The target, a putative ABC transporter ATP-binding protein from Eubacteriales (possibly one domain of it): MNIYENIVLPLELDGEKIDENYINLILETLGLKDKKDRLPDSLSGGQRQRVAIGRALASKPSIILADEPTGNLDSKTENEVLGLLKLTSKKFSQTIIMITHNEKIAQMADRVIRIEDGKIVGGN

The starting design, an 88-residue minibinder: MSEKEFYEALKELVKGLSAKQVKAMLEGVKEAFPEGLDNLNMFVIEVDGLKLTFINDGKPLSKKEQKKIIKAFEKVLKEKEKEAKAAQ

Predicted structure:
């Protein structure tokens, strides 16, 4: 199952019409358009994560949940995927909720709320 | 996404966390959600080095969506508290 097929699979299983312009926009946004006919085994970990993001976007959700979406990625690739998550949230008007151990994500945030021993102890 | 689907997704997201950690995350979510974050597109609730992160660059969460998220956290927390009690 190639990248395009992976991304549209949830729509096909639900019998929904595929909005090709929207899928192309997803592929372009994720940098996957020139790779849409490739098999997943030929992809890097960062590219596989982008396919997972694309599949989540295909149904036009309002909320996406992700568990350690950059957990196995090198630092450069991790920054690229985090940047793509912000881009997709903006471009597709959706909220991403995720859990990560990445310390750098707190530095990217507009607000950080720190809780220790059941008490709010810091942040802005 | 239905309330049930969201609850199941959240349950999976936090499955490795303790009841204490989920309770702390819920407290942080309740602190953040009064929409006091006009033009703030990303916030983090930090518990024990874990970063529960909301990225919301395009559009504010509606009151309905906020309520759905809080209800799901409360339900997951009750289940984790039950599990912790049973393990004692």

The site centered on two target strands. The binder's first strand paired with the one running from R111 to I115, and its second with the one from T95 to T100. Between them lay the target helix bearing I105, while the binder's first helix rested against target I63, L65 and I97. Every structure and outcome here was computed, and no binding was measured.

The first mutant, N41D with M42V and D57P, was computed to be favorable. In the loop before the first strand, D41 kept the backbone hydrogen bond to target D110 and gained a salt bridge with target K90, despite sitting near D110's negative charge. V42 preserved the strand pairing and the contact with target A109, exchanging target I105 and M108 for K86. P57 gave up the aspartate's salt bridge to target K86 and its contacts with S89 and K90, and settled against S93 and Q94. The new charge pair and valine's preference for strands may have helped, but no replacement was tested alone. All three went into the working design.

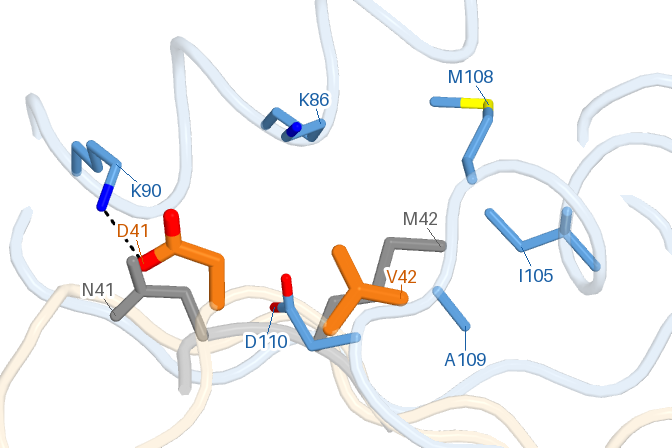
M42V and N41D near target K86, K90, A109 and D110, with old side chains gray, new ones orange and target residues blue. In every panel, a dashed line is a polar contact in that particular model; the discussion ignores those that don't recur across predictions.

A9G, L40I and I45A together were computed to be unfavorable. G9, in the first helix, only grazed target L65, while loop residue I40 reached target R111 as well as D110. Position 45 had little target contact with either side chain. Elsewhere, binder L37 lost its contacts with target R111 and I113. Glycine tends to weaken helices and alanine is a poor strand former, so the cost may have lain partly in the binder's own fold.

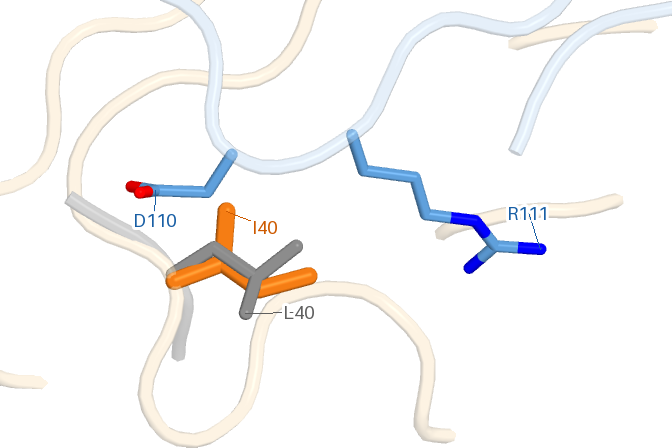
L40I beside target D110 and R111.

Pairing V44T with K51H was computed to be favorable. On the first strand, T44 kept the backbone bonds to target R111 and I113 and the contact with V112, but leaned against I105 instead of A109. On the second, H51 replaced the lysine's salt bridge to target E103 with a hydrogen bond, still touching I105 and pairing with the T100 backbone. Compact polar side chains may suit this spot, where a hydrophobic patch meets a charged one, though the credit could not be divided. Both replacements joined the working design.

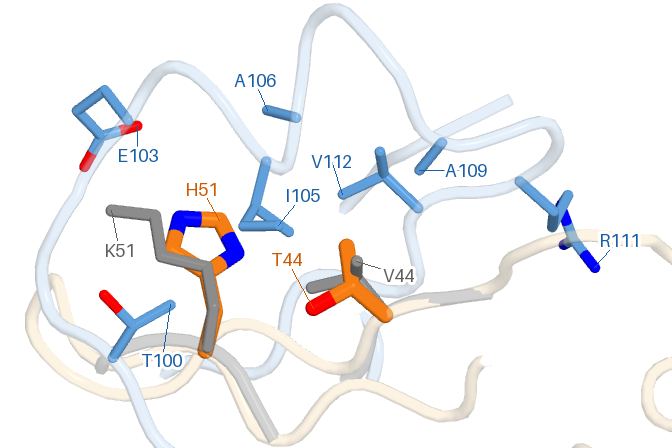
K51H and V44T among target T100, E103, I105, A109 and V112.

The mutant carrying F6L, E35K and L40E was computed to be about neutral. L6 lost most of the phenylalanine's contact with target I63 and L65, but binder L10 and L13 moved against L65, possibly compensating. Position 35, in the second helix, made no lasting target contact before or after. E40 lay against both target D110 and R111, whose opposite charges may have offset each other. The working design stayed as it was.

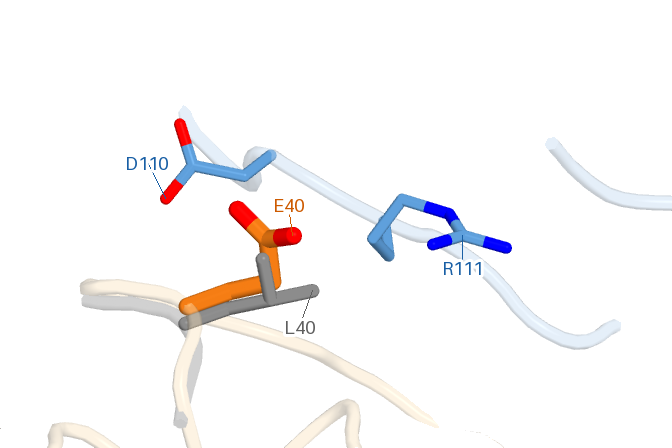
L40E next to target D110 and R111.

With only F6L and E35K, the computed result was again essentially unchanged. Binder L10 and L13 once more covered target L65, and binder M1 reached I63. Comparing the two mutants suggested that L40E mattered little and that the first helix could manage without a ring at position 6.

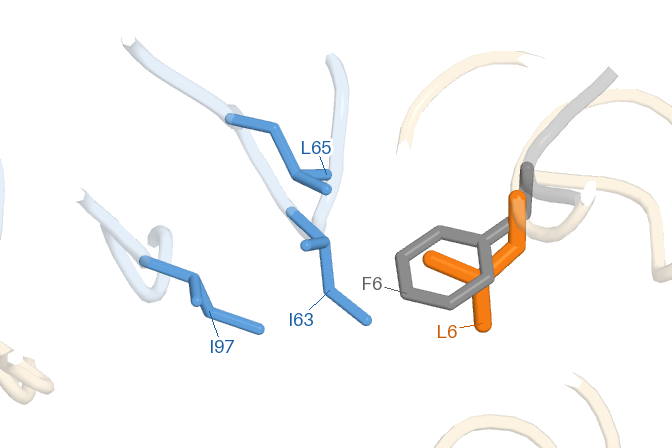
F6L facing target I63, L65 and I97.

L50K plus F54Y, both on the second strand, was computed to be strongly unfavorable. K50 touched target H101 as the leucine had, and Y54 kept target I97 while adding T95. Binder L37 came away from target R111 and I113. The contacts at the replaced positions did not explain so large a drop, although adding a charge and a hydroxyl to a hydrophobic surface could have carried a desolvation cost.

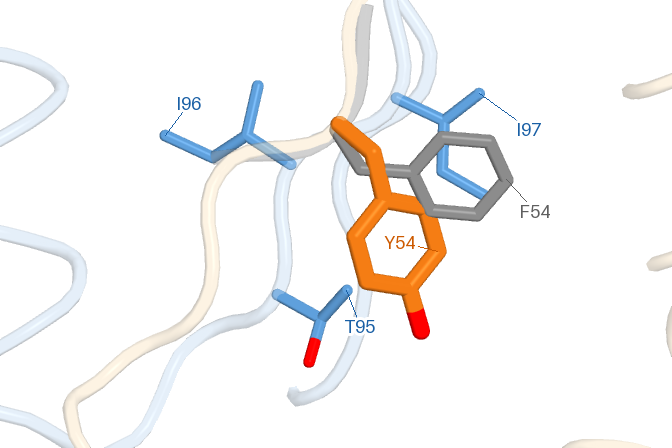
F54Y alongside target T95, I96 and I97.

Next came F6M, H51S and I55Y, a combination computed to be very unfavorable. M6 scarcely reached target I63 and left L65. S51 retained the backbone bond to target T100 but was too short to keep E103 or I105. Y55 stayed among target L85, K86 and M98, added side-chain contact with I96 and hydrogen-bonded to the L82 backbone, but lost the bond to S89. Either the shrunken side chain at 51 or the bulky ring at 55 could have been costly.

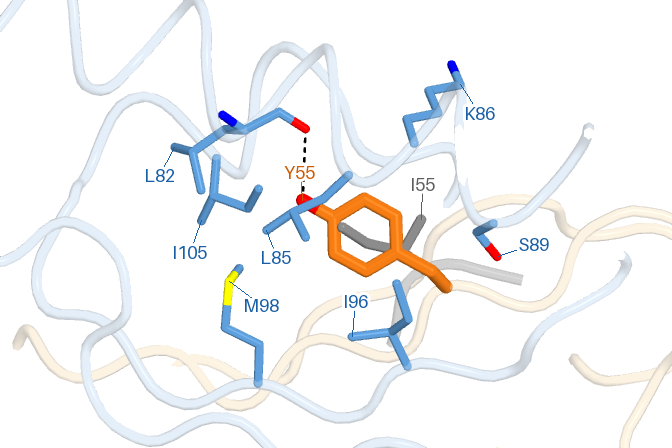
I55Y among target L82, L85, K86, S89, I96 and M98.

L40Y, L52V and I69D were also computed to be strongly unfavorable. Y40 gained a hydrogen bond to target R111, and the shorter V52 still met target I99. In the third helix, I69 had lain against target I63 and I97, whereas D69 only brushed I63. Binder F6 also lost target L65. A carboxylate facing that hydrophobic patch was a plausible cause, though it was not isolated.

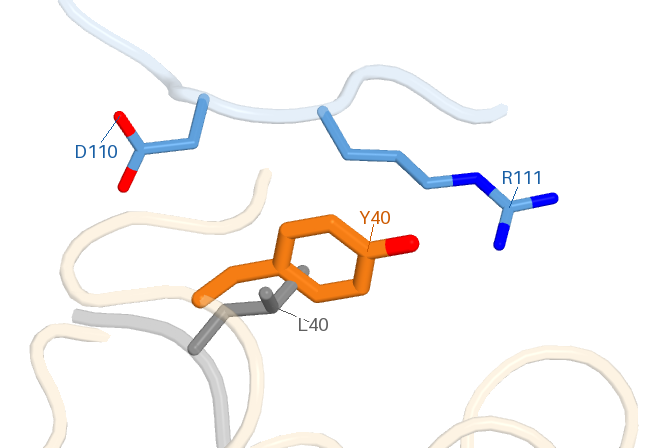
L40Y with target D110 and R111.

Two tyrosines, T44Y and L50Y, gave a mutant computed to be markedly unfavorable. Y44 kept the threonine's contacts and added target A106, while Y50 stayed on target H101. However, binder H51 lost both its hydrogen bond to target E103 and its contact with I105. The ring at 44 may have crowded the space it shared with the histidine.

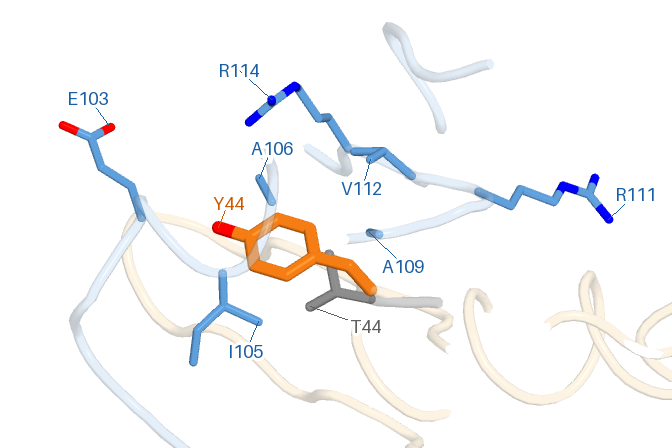
T44Y near target E103, I105, A106 and V112.

The combination of L17E, T53Q and N56L was computed to be heavily unfavorable. L17, in a loop, had lightly touched target I99, and E17 had no consistent partner. Q53 kept the pairing with target M98 but exchanged the threonine's packing against I105 for a hydrogen bond to that residue's backbone. L56 preserved the backbone bond to target S89. Binder L37 and L40 also lost their target contacts, suggesting a disturbance that spread beyond the replaced positions.

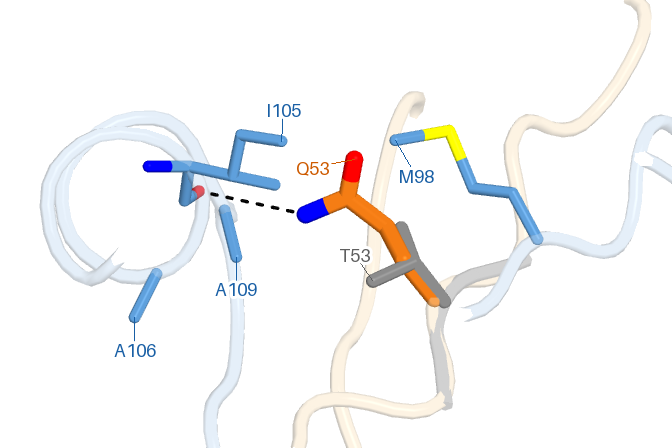
T53Q between target M98 and I105.

L40V with H51K, which restored the original lysine, was computed to be unfavorable. V40 touched target D110 just as leucine had. K51 recovered the salt bridge to target E103 and spread across T100, H101 and N102, yet binder T44 lost target V112 and binder I45 lost I113. This fitted a preference for histidine at 51, with the caveat that L40V could have contributed.

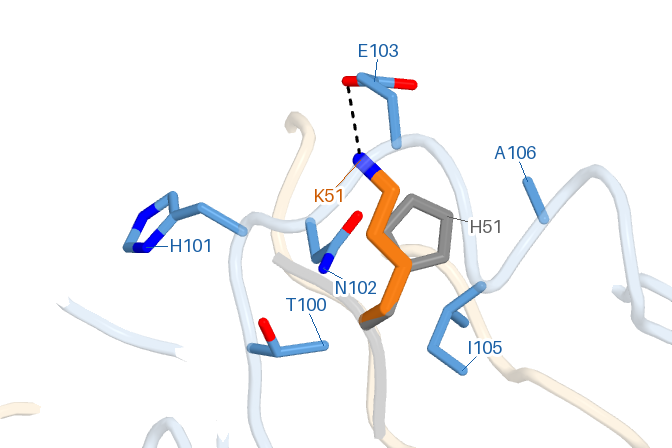
H51K against target T100, H101, N102, E103 and I105.

For T44I with P57H, the computed effect was strongly unfavorable. I44 added target A106 and A109 to the threonine's contacts, and binder H51 again lost its bond to target E103. H57 left target Q94 for S89 and K90 while keeping S93. As with tyrosine, a larger residue at 44 coincided with a disturbed histidine, which pointed to limited room there.

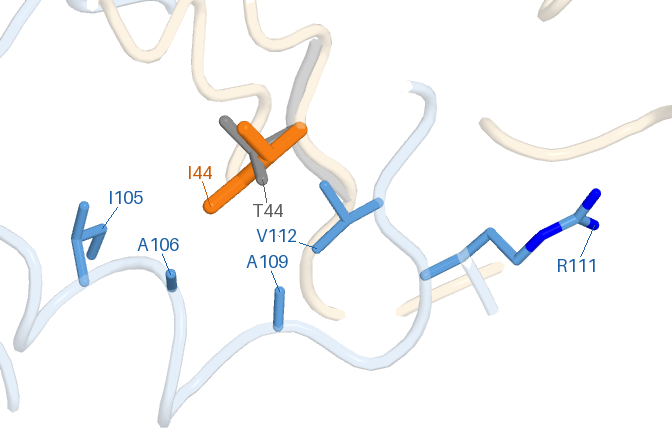
T44I among target I105, A106, A109 and V112.

F6K, L40Q and L61R together were computed to be very unfavorable. K6 abandoned target I63 and L65 and only skimmed S62, while Q40 made slight contact with target D110 and R111. R61, in the loop after the second strand, hydrogen-bonded to target T95 but lost the leucine's contact with I63. Since leucine at 6 had been tolerated, the likelier problem was putting charges where hydrophobic side chains had covered I63.

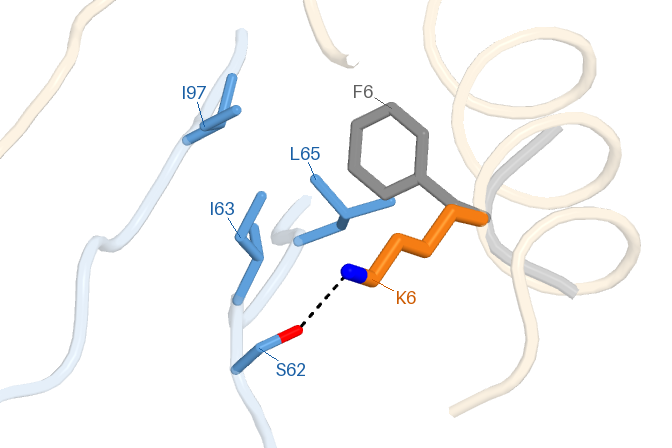
F6K near target S62, I63, L65 and I97.

L10F with L13M, both in the first helix, was computed to be roughly neutral. F10 remained at the fringe of target L65, like the leucine. M13 kept target D67 and I99 and extended to L65, A66, I97 and M98. That broader contact brought no predicted gain, so neither replacement was kept.

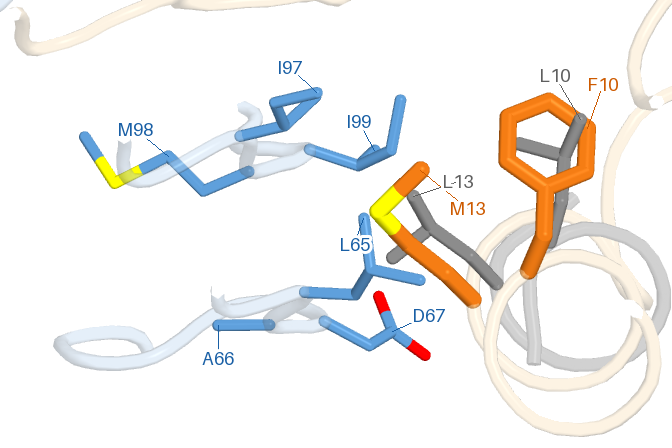
L13M and L10F over target L65, A66, D67, I97, M98 and I99.

On the second strand, L52V with F54I was computed to be strongly unfavorable. V52 still reached target I99, but I54 only grazed target T95, I96 and I97, where the phenylalanine had sat firmly against I97. Both side chains were smaller and may have left the interface underfilled. L52V had appeared in another poor mutant, so F54I could not take the blame alone.

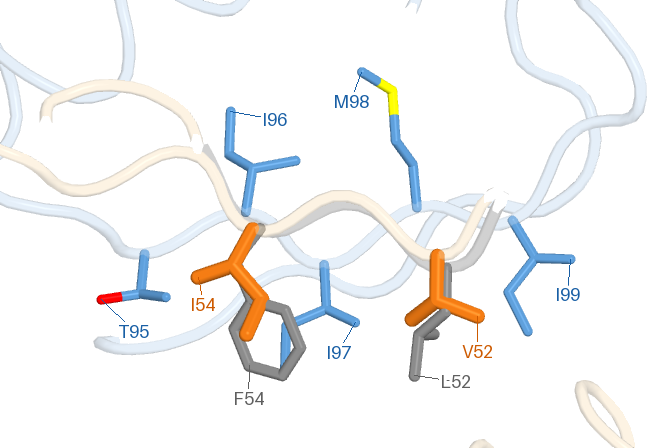
L52V and F54I along target T95 to I99.

K20R with P57H was computed to be unfavorable. K20, in the second helix, had only brushed target D117, and R20 made no lasting contact. H57 touched target K90 and S93 but again lost Q94. With position 20 so peripheral, the loss of proline's restraint on the loop seemed the likelier explanation.

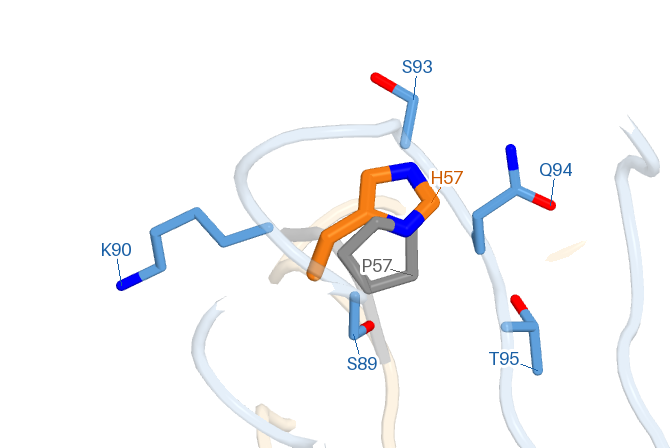
P57H near target K90, S93 and Q94.

The best design overall was the third mutant, which carried N41D, M42V, V44T, K51H and D57P. It was computed to be favorable relative to the start, with a confidently predicted interface: MSEKEFYEALKELVKGLSAKQVKAMLEGVKEAFPEGLDNLDVFTIEVDGLHLTFINPGKPLSKKEQKKIIKAFEKVLKEKEKEAKAAQ

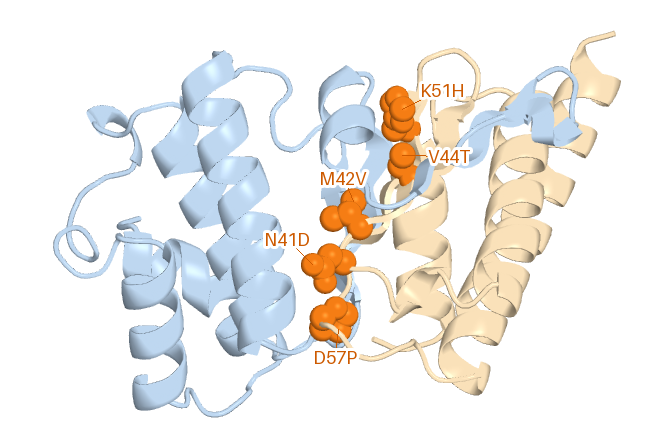
The whole final complex, with the target pale blue, the binder pale orange and side chains differing from the start as orange spheres.

The predictions favored a binder that paired its backbone with both target strands, through binder positions 42, 44 and 46 on one side and 51, 53 and 55 on the other. Around target I105 they favored compact side chains: threonine at 44 and 53, and histidine at 51 to hydrogen-bond with target E103. The best design also had V42 on the first strand, D41 facing target K90, E46 facing R114 and P57 against S93 and Q94.

The target surface formed by I63, L65, I97 and I99 appeared to want hydrophobic cover, supplied by binder L13, L52, F54, L61, I69 and phenylalanine or leucine at 6. Binder I55 sat against target L85 and M98, and L37 against R111 and I113. Most replacements came in groups, so the warnings are inferences, but the predictions argued against charges at 6, 61 or 69, bulkier residues at 44 or 55, smaller ones at 52 or 54, and losing the proline at 57. Extra contacts or a new hydrogen bond were not by themselves a sign of better predicted binding.